The starting design is a nanobody set against a bacterial acyl-CoA-binding protein, ACBP. Structures and binding effects alike come from computation, with nothing measured.

Target: MVTDQEFQQAVSQSQQLSKRPSNEELLKLYALYKQATEGDVKGERPGGFDFKAMAKYGAWEEQKGKSAEQAKQEYVALVSGLQQRLG

Starting nanobody: QVQLQESGGGLVQAGGSLRLSCAASGSVSDLLGMGWYRQAPGKEREQVAGIRRSGITYYADSVKGRFTISRDNDTVYLQMNSLKPEDTAVYYCAAVAIEWTPSGDFREYWGQGTQVTVSS

A model of the two together, with the target as the first chain:
């Protein structure tokens, strides 16, 4: 279980890596952040007409069902792994 | 960051063909996908076709079977066949990247547009 302060520290640390994470990793960080702060994905699945909306919805949808606590724990773990690999 | 340059617009008779090109430069590895939008006078801008980095494509119903989107490296093409007067519009190239932020902001990039005019 992570505290809210540990979660917010990980959020800050994710922006201080020496190298840019991959697009997949950035989408996962986004998705876990949304799940942790807003819960399950909301609204209708967008069509193919808006790549931004579709990428956001699809990434967030993959985290559906996780509690805020679970999502925060996974976020912190993901950032920790990125720090080891990307510094 | 990313710059988009369109070319290939012009005047064509109904039933004719045009091929639009959009060259992307800059941080192109950050792009999730590229596509084409169009805006006719007095209408809202609408998506025409898109292609993801994975190669997955999308087409508006109004252009299916007539338009083909493709990508060669950092250049995206729109082959427009069997053109109709209602295809007359300014065509814009667009691209989307994910930003390196905790909220996962996304950035859209747009070209200047290229005029396509289809005469009857």
């Amino acid at each position: 279980m992570v505290t809210d302060q540990e979660f917010q520290q990980a959020v800050s640390q994710s922006q201080q890596l020496s190298k840019r994470p991959s697009n997949e990793e950035l989408l996962k960080l986004y998705a876990l952040y949304k799940q942790a702060t807003e819960g399950d994905v909301k609204g209708e699945r967008p069509g193919g007409f808006d790549f931004k909306a579709m990428a956001k919805y699809g990434a967030w949808e993959e985290q559906k069902g996780k509690s805020a606590e679970q999502a925060k724990q996974e976020y912190v773990a993901l950032v920790s792994g990125l720090q080891q690999r990307l510094g | 960051q990313v710059q988009l340059q369109e070319s290939g617009g012009g005047l064509v008779q109904a039933g004719g063909s045009l091929r639009l090109s959009c060259a992307a430069s800059g941080s192109v590895s950050d792009l999730l996908g590229m596509g084409w939008y169009r805006q006719a006078p007095g209408k809202e801008r609408e998506q025409v076709a898109g292609i993801r980095r994975s190669g997955i494509t999308y087409y508006a119903d109004s252009v299916k079977g007539r338009f083909t989107i493709s990508r060669d490296n950092d250049t995206v093409y729109l082959q427009m066949n069997s053109l109709k007067p209602e295809d007359t519009a300014v065509y814009y190239c667009a691209a989307v990247a994910i930003e390196w932020t905790p909220s996962g902001d996304f950035r859209e990039y747009w070209g200047q547009g290229t005029q396509v005019t289809v005469s009857s």

Residues are numbered sequentially along each chain, without an antibody scheme. CDR3 makes the broadest contact. Its I98 lies on the target's helical L26 and L27, W100 spreads over the loop from L17 to P21, and P102 meets V11 and Q15. The nanobody's V96 and F106 rest on the target helix running from F51 to K56. In CDR1, D30 forms a salt bridge with target R20, while CDR2 and framework residue Q47 gather around target F49 and F51.

The first step is L32N/F106W, and predicted affinity falls sharply. In the starting design, L32 packs against target N23, and F106 lies among target L27, K52, A55 and K56. The edited nanobody has no reliable pose, so its contacts cannot show whether the polar asparagine or the larger ring is responsible.

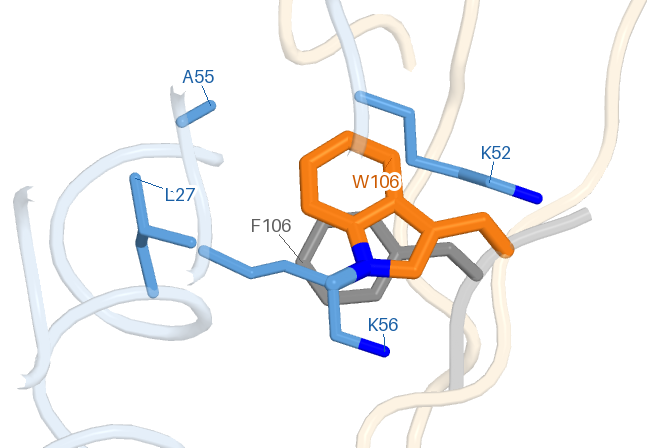
F106→W beside target L27, K52, A55 and K56, with the old side chain gray, the new one orange and target residues blue. Throughout, dashed lines are the polar contacts of just the one model drawn; a bond that most other predictions lack is treated as absent in the text.

With G35R/F106Y, the nanobody is predicted to bind far worse, and the model cannot place it with confidence. G35 in CDR1 only grazes target F51. Arginine may be too bulky there, or the tyrosine hydroxyl may fit poorly in the space F106 occupies.

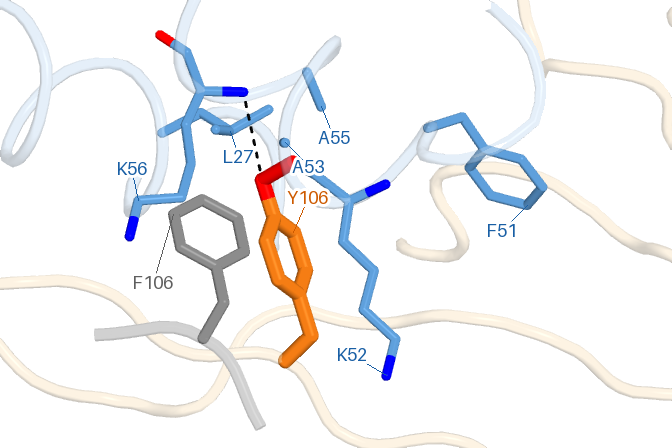
F106→Y with target L27, F51, K52, A55 and K56.

Next comes G33I/P102V, and predicted affinity rises. In CDR1, a glycine that hardly reaches target F51 becomes an isoleucine lying against both F51 and A55. V102 keeps the proline's contacts with target V11 and Q15 and adds target Y33. The nanobody's Y37 and Q47 also settle onto F51 as its R52 leaves that ring. Both edits plausibly bury more hydrophobic surface, and the pair becomes the incumbent, the design that further edits build on.

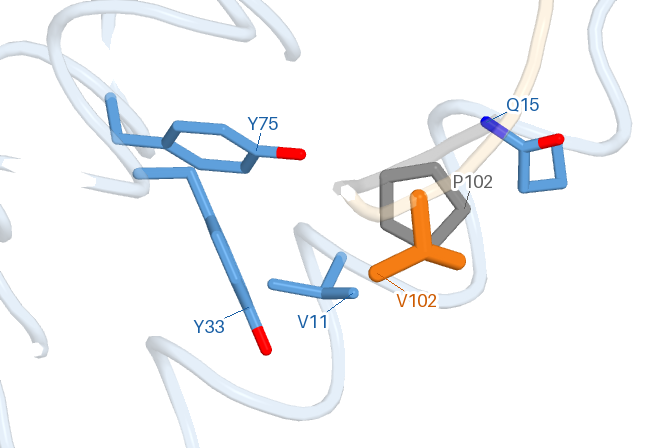
P102→V among target V11, Q15, Y33 and Y75.

V96F/E108D is predicted to bind better than the incumbent. F96 gives up the valine's contact with target F51 but stays on K52. Where E108 merely brushed F51, the shorter D108 forms a salt bridge with that same target lysine. A ring along the lysine's hydrocarbon stem and a carboxylate at its tip make a sensible pairing, although neither is tested alone. Both edits carry forward.

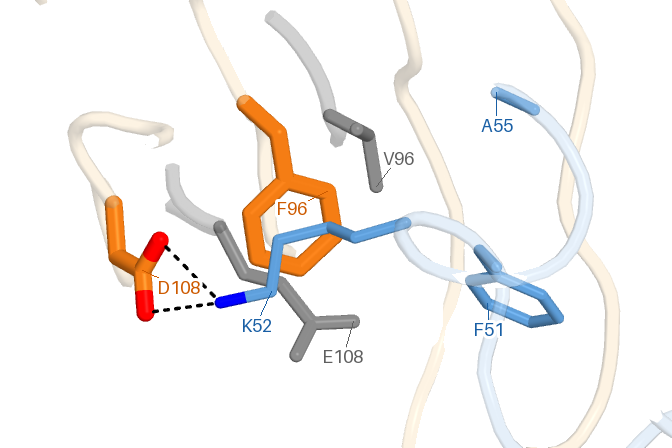
V96→F and E108→D near target F51, K52 and A55.

Predicted affinity falls with D30T/G104Q. T30 still leans on target R20, but loses the aspartate's salt bridge to it and a backbone hydrogen bond to target N23. In CDR3, G104's backbone bond to target K56 gives way to glutamine packing on target Y30. The lost polar contacts may outweigh the new packing, and the incumbent stays.

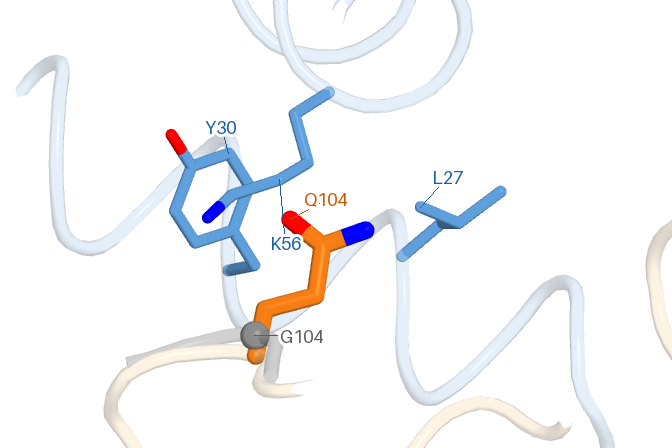
G104→Q with target L27, Y30 and K56.

The step D30S/L31I raises predicted affinity. S30 makes only glancing contact with target R20 and N23, while I31 preserves the leucine's backbone hydrogen bond to N23. Farther off, V102 gains packing on target Q15. These contacts do not readily explain the improvement, but they show that the R20 salt bridge is dispensable, so its loss is a doubtful explanation for the previous step. This design is the new incumbent.

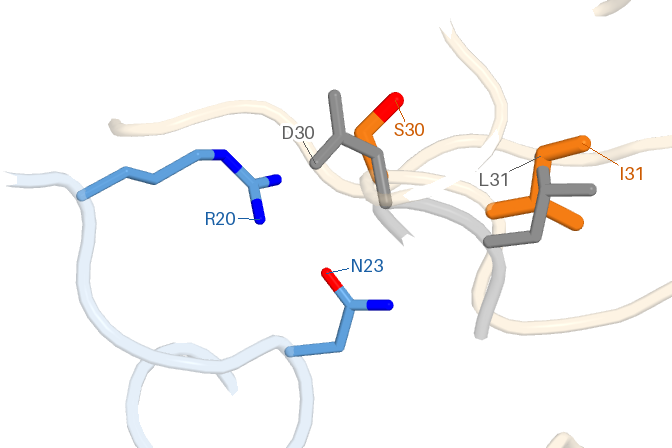
D30→S and L31→I next to target R20 and N23.

In CDR2, G50Y/R52G is predicted to bind worse. Y50 reaches much farther than the glycine, covering target G48, F49 and F51 and hydrogen bonding to the G48 backbone. But G52 cannot keep the salt bridge that the incumbent's arginine makes with target E24, and framework residues Y37 and Q47 lose contacts around F49 to F51. The tyrosine may be displacing useful packing as it adds its own.

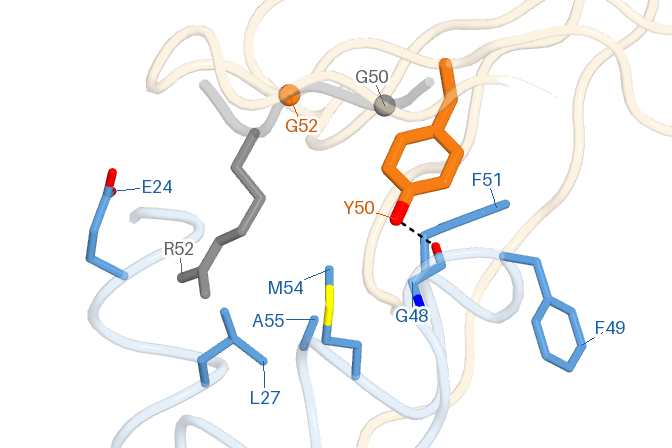
G50→Y and R52→G with target E24, G48, F49 and F51.

I98L/W100N leaves predicted affinity about where it was. L98 retains the backbone bond to target R20 and the packing on L26 and L27, though it loses N23. N100 barely reaches target Q15, abandoning the tryptophan's wide footprint and its hydrogen bond to the target's S14 backbone. New contacts from the nanobody's S30 to R20 and L32 to L27 may compensate. The incumbent stands, but a large footprint evidently need not mean an essential residue.

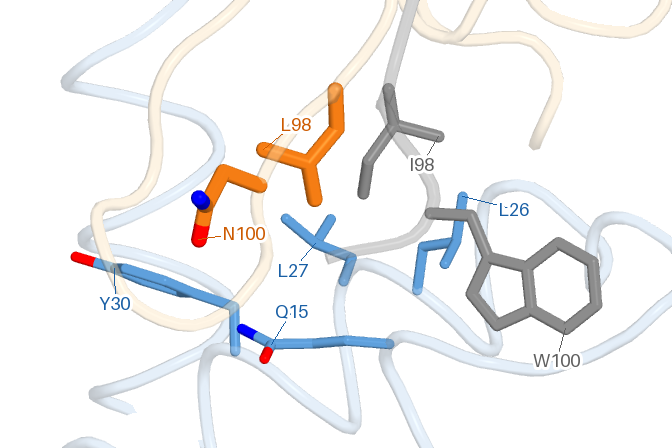
I98→L and W100→N near target Q15, L26, L27 and Y30, with the old binder overlaid on the new pose.

For V102A/F106Q, predicted affinity drops steeply and no dependable pose emerges. The incumbent's V102 sits against target V11, Q15 and Y33, and its F106 against target K52 and K56. One edit shrinks a hydrophobic side chain and the other turns one polar, which could weaken two CDR3 footholds at once.

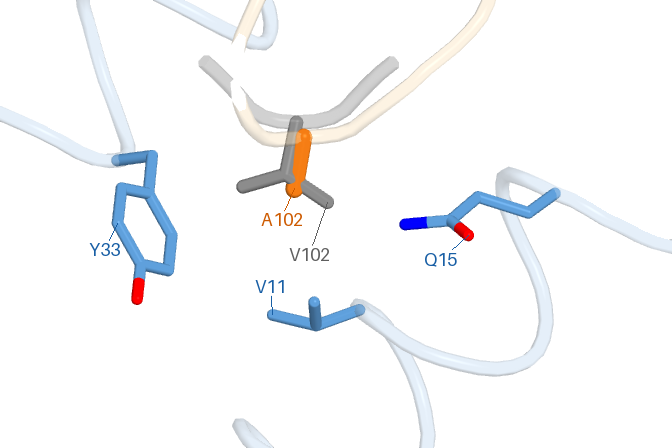
V102→A beside target V11, Q15 and Y33.

S54Q/Y58K is predicted to bind about as well as the incumbent, and is not kept. S54 scarcely meets target E24, and glutamine finds no lasting partner. K58 keeps the tyrosine's packing on target F51 and M54 and adds F49, presumably through its long hydrocarbon stem, while the nanobody's Y37 and Q47 slip off F51.

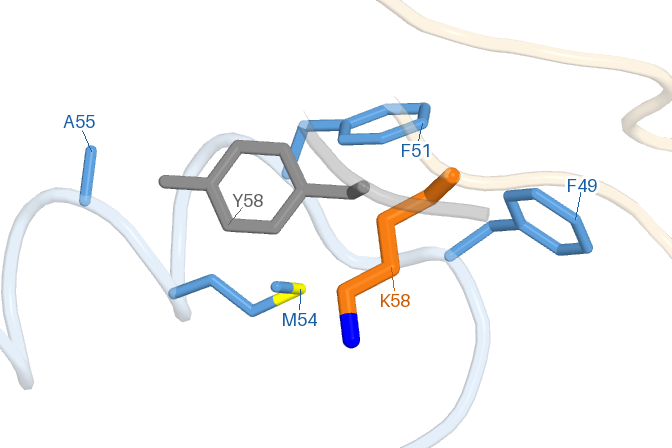
Y58→K with target F49, F51, M54 and A55.

The pair I33Y/V102P is predicted to bind much worse. The new tyrosine still touches target F51, but the nanobody loses its Y37 contact with that ring, its Q47 bond to the target's D50 backbone and its R52 salt bridge to E24. The restored proline keeps target V11 and Q15 but loses target Y33. Crowding near F51 and thinner packing at position 102 could both contribute.

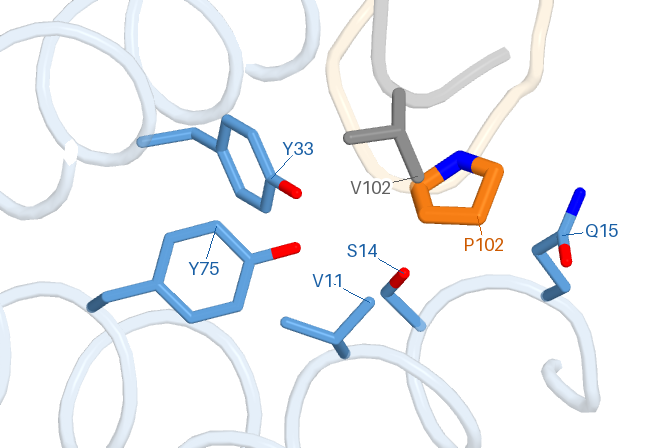
V102→P among target V11, S14, Q15, Y33 and Y75.

Y58D/D108N brings a large fall in predicted affinity. D58 touches target G48 and F51 but no longer M54, placing a short, charged side chain on a hydrophobic patch. N108 reduces the salt bridge with target K52 to a hydrogen bond, and the bridge from R52 to target E24 disappears too. The design may be paying for both a misplaced charge and two lost charge pairs.

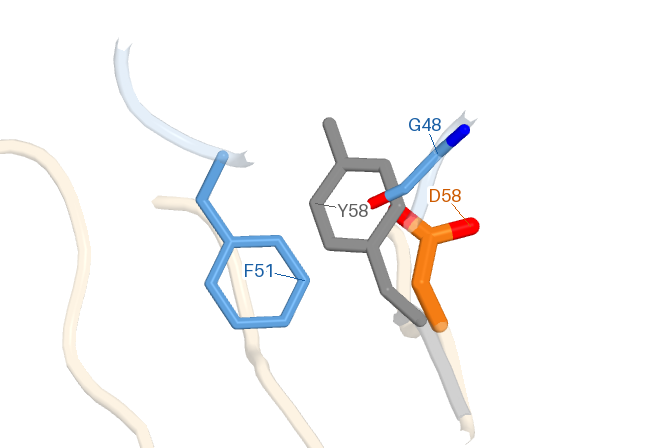
Y58→D near target G48 and F51, with the old binder overlaid on the new pose.

With I98A/F106W, predicted affinity falls a long way and the binding pose is uncertain. Alanine has little to offer target N23, L26 and L27, which I98 covers. Tryptophan again replaces the phenylalanine lying on target K52 and K56. Both designs containing W106 fare badly in the model, which casts suspicion on it, although each carries a second edit.

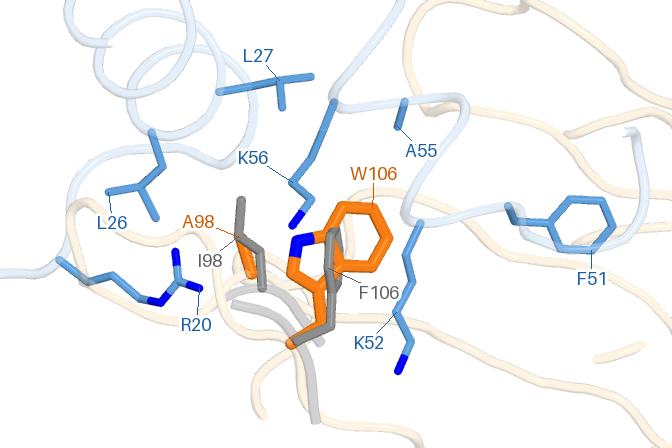
I98→A and F106→W with target R20, L26, L27, K52 and K56.

G104A/F106H is predicted to bind worse. Like glutamine before it, A104 packs on target Y30 and loses the backbone bond to target K56, suggesting that glycine permits a loop shape these residues do not. H106 holds target K52 but also lets go of K56, and the R52 salt bridge to target E24 is lost.

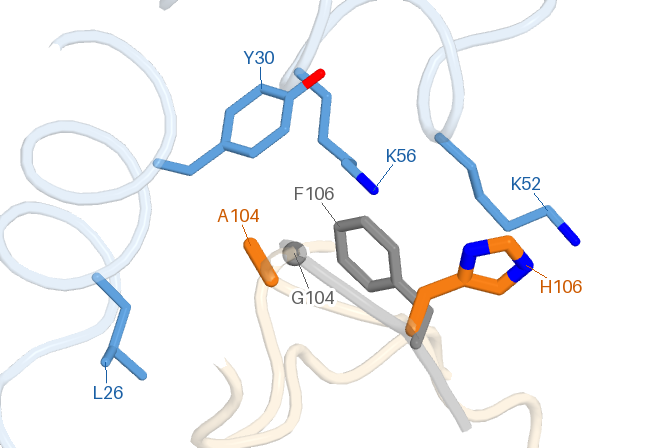
G104→A and F106→H beside target L26, Y30, K52 and K56.

Predicted affinity holds roughly steady with Y58K/F106I, so the incumbent remains. This time K58 packs on target F49 in place of F51 and M54. I106 preserves the phenylalanine's contacts with both target K52 and K56. Position 106 therefore seems not to need a ring: a nonpolar side chain of moderate size can serve.

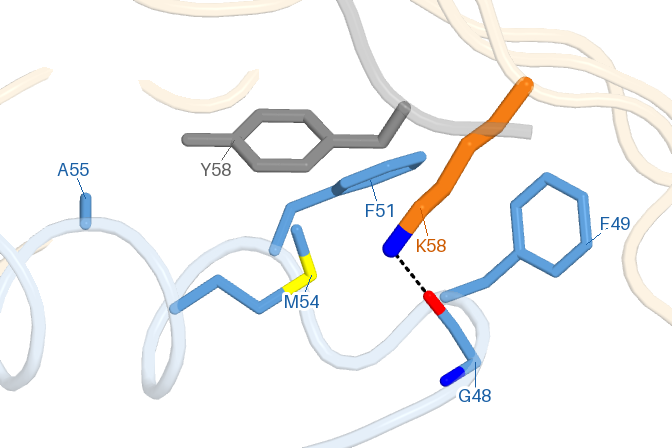
Y58→K with target G48, F49, F51, M54 and A55.

S30Y/I33Q lowers predicted affinity. The tyrosine packs on target R20, which serine only skims. Q33 still meets target F51, but brings a polar amide to its ring, and the nanobody's Y37 and Q47 lose their hold there. Those framework contacts also vanish in steps with no predicted cost, so a poorer match at position 33 or 30 is the likelier cause.

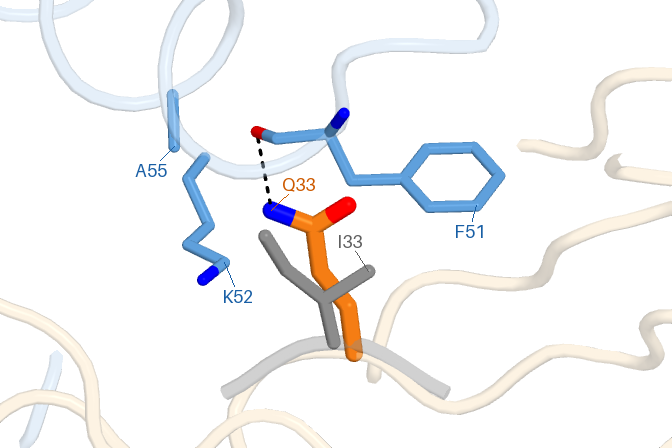
I33→Q near target F51, K52 and A55.

The best design overall is the incumbent from the sixth step, carrying D30S/L31I/G33I/V96F/P102V/E108D. It is predicted to bind far better than the start, with moderate confidence in the modelled interface.

Best design: QVQLQESGGGLVQAGGSLRLSCAASGSVSSILIMGWYRQAPGKEREQVAGIRRSGITYYADSVKGRFTISRDNDTVYLQMNSLKPEDTAVYYCAAFAIEWTVSGDFRDYWGQGTQVTVSS

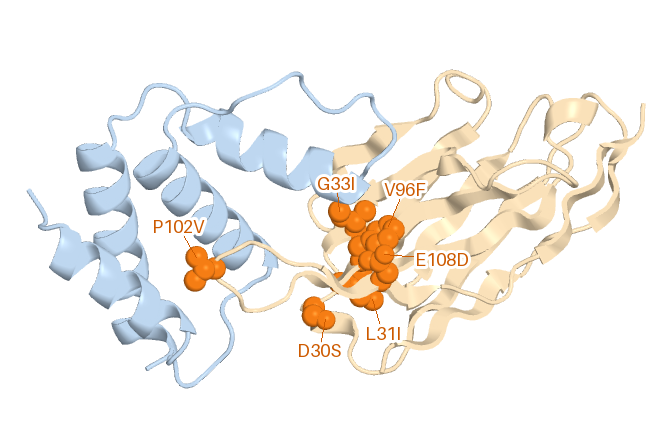
The whole final complex, with the target pale blue, the nanobody pale orange and side chains that differ from the start as orange spheres.

Every step pairs two edits, so lessons about single positions remain inferences. The predictions favor compact hydrophobic side chains at three nanobody positions: isoleucine at 33 against target F51, valine at 102 against target V11, Q15 and Y33, and isoleucine or leucine at 98 over target L26 and L27. Around target K52 and K56, they favor phenylalanine at 96, aspartate at 108, glycine at 104, and phenylalanine or isoleucine at 106. Arginine at 52, paired with target E24, also looks worth keeping.

There appears to be more freedom at nanobody positions 54 and 100, position 58 accepts tyrosine or lysine, and position 30 needs no charge. The predictions argue against larger or more polar replacements at 33 and 106, alanine at 98 or 102, aspartate at 58, and added bulk at 35 or 50. The modelled target is best matched by snug nonpolar packing on its helices, with salt bridges to E24 and K52 alongside.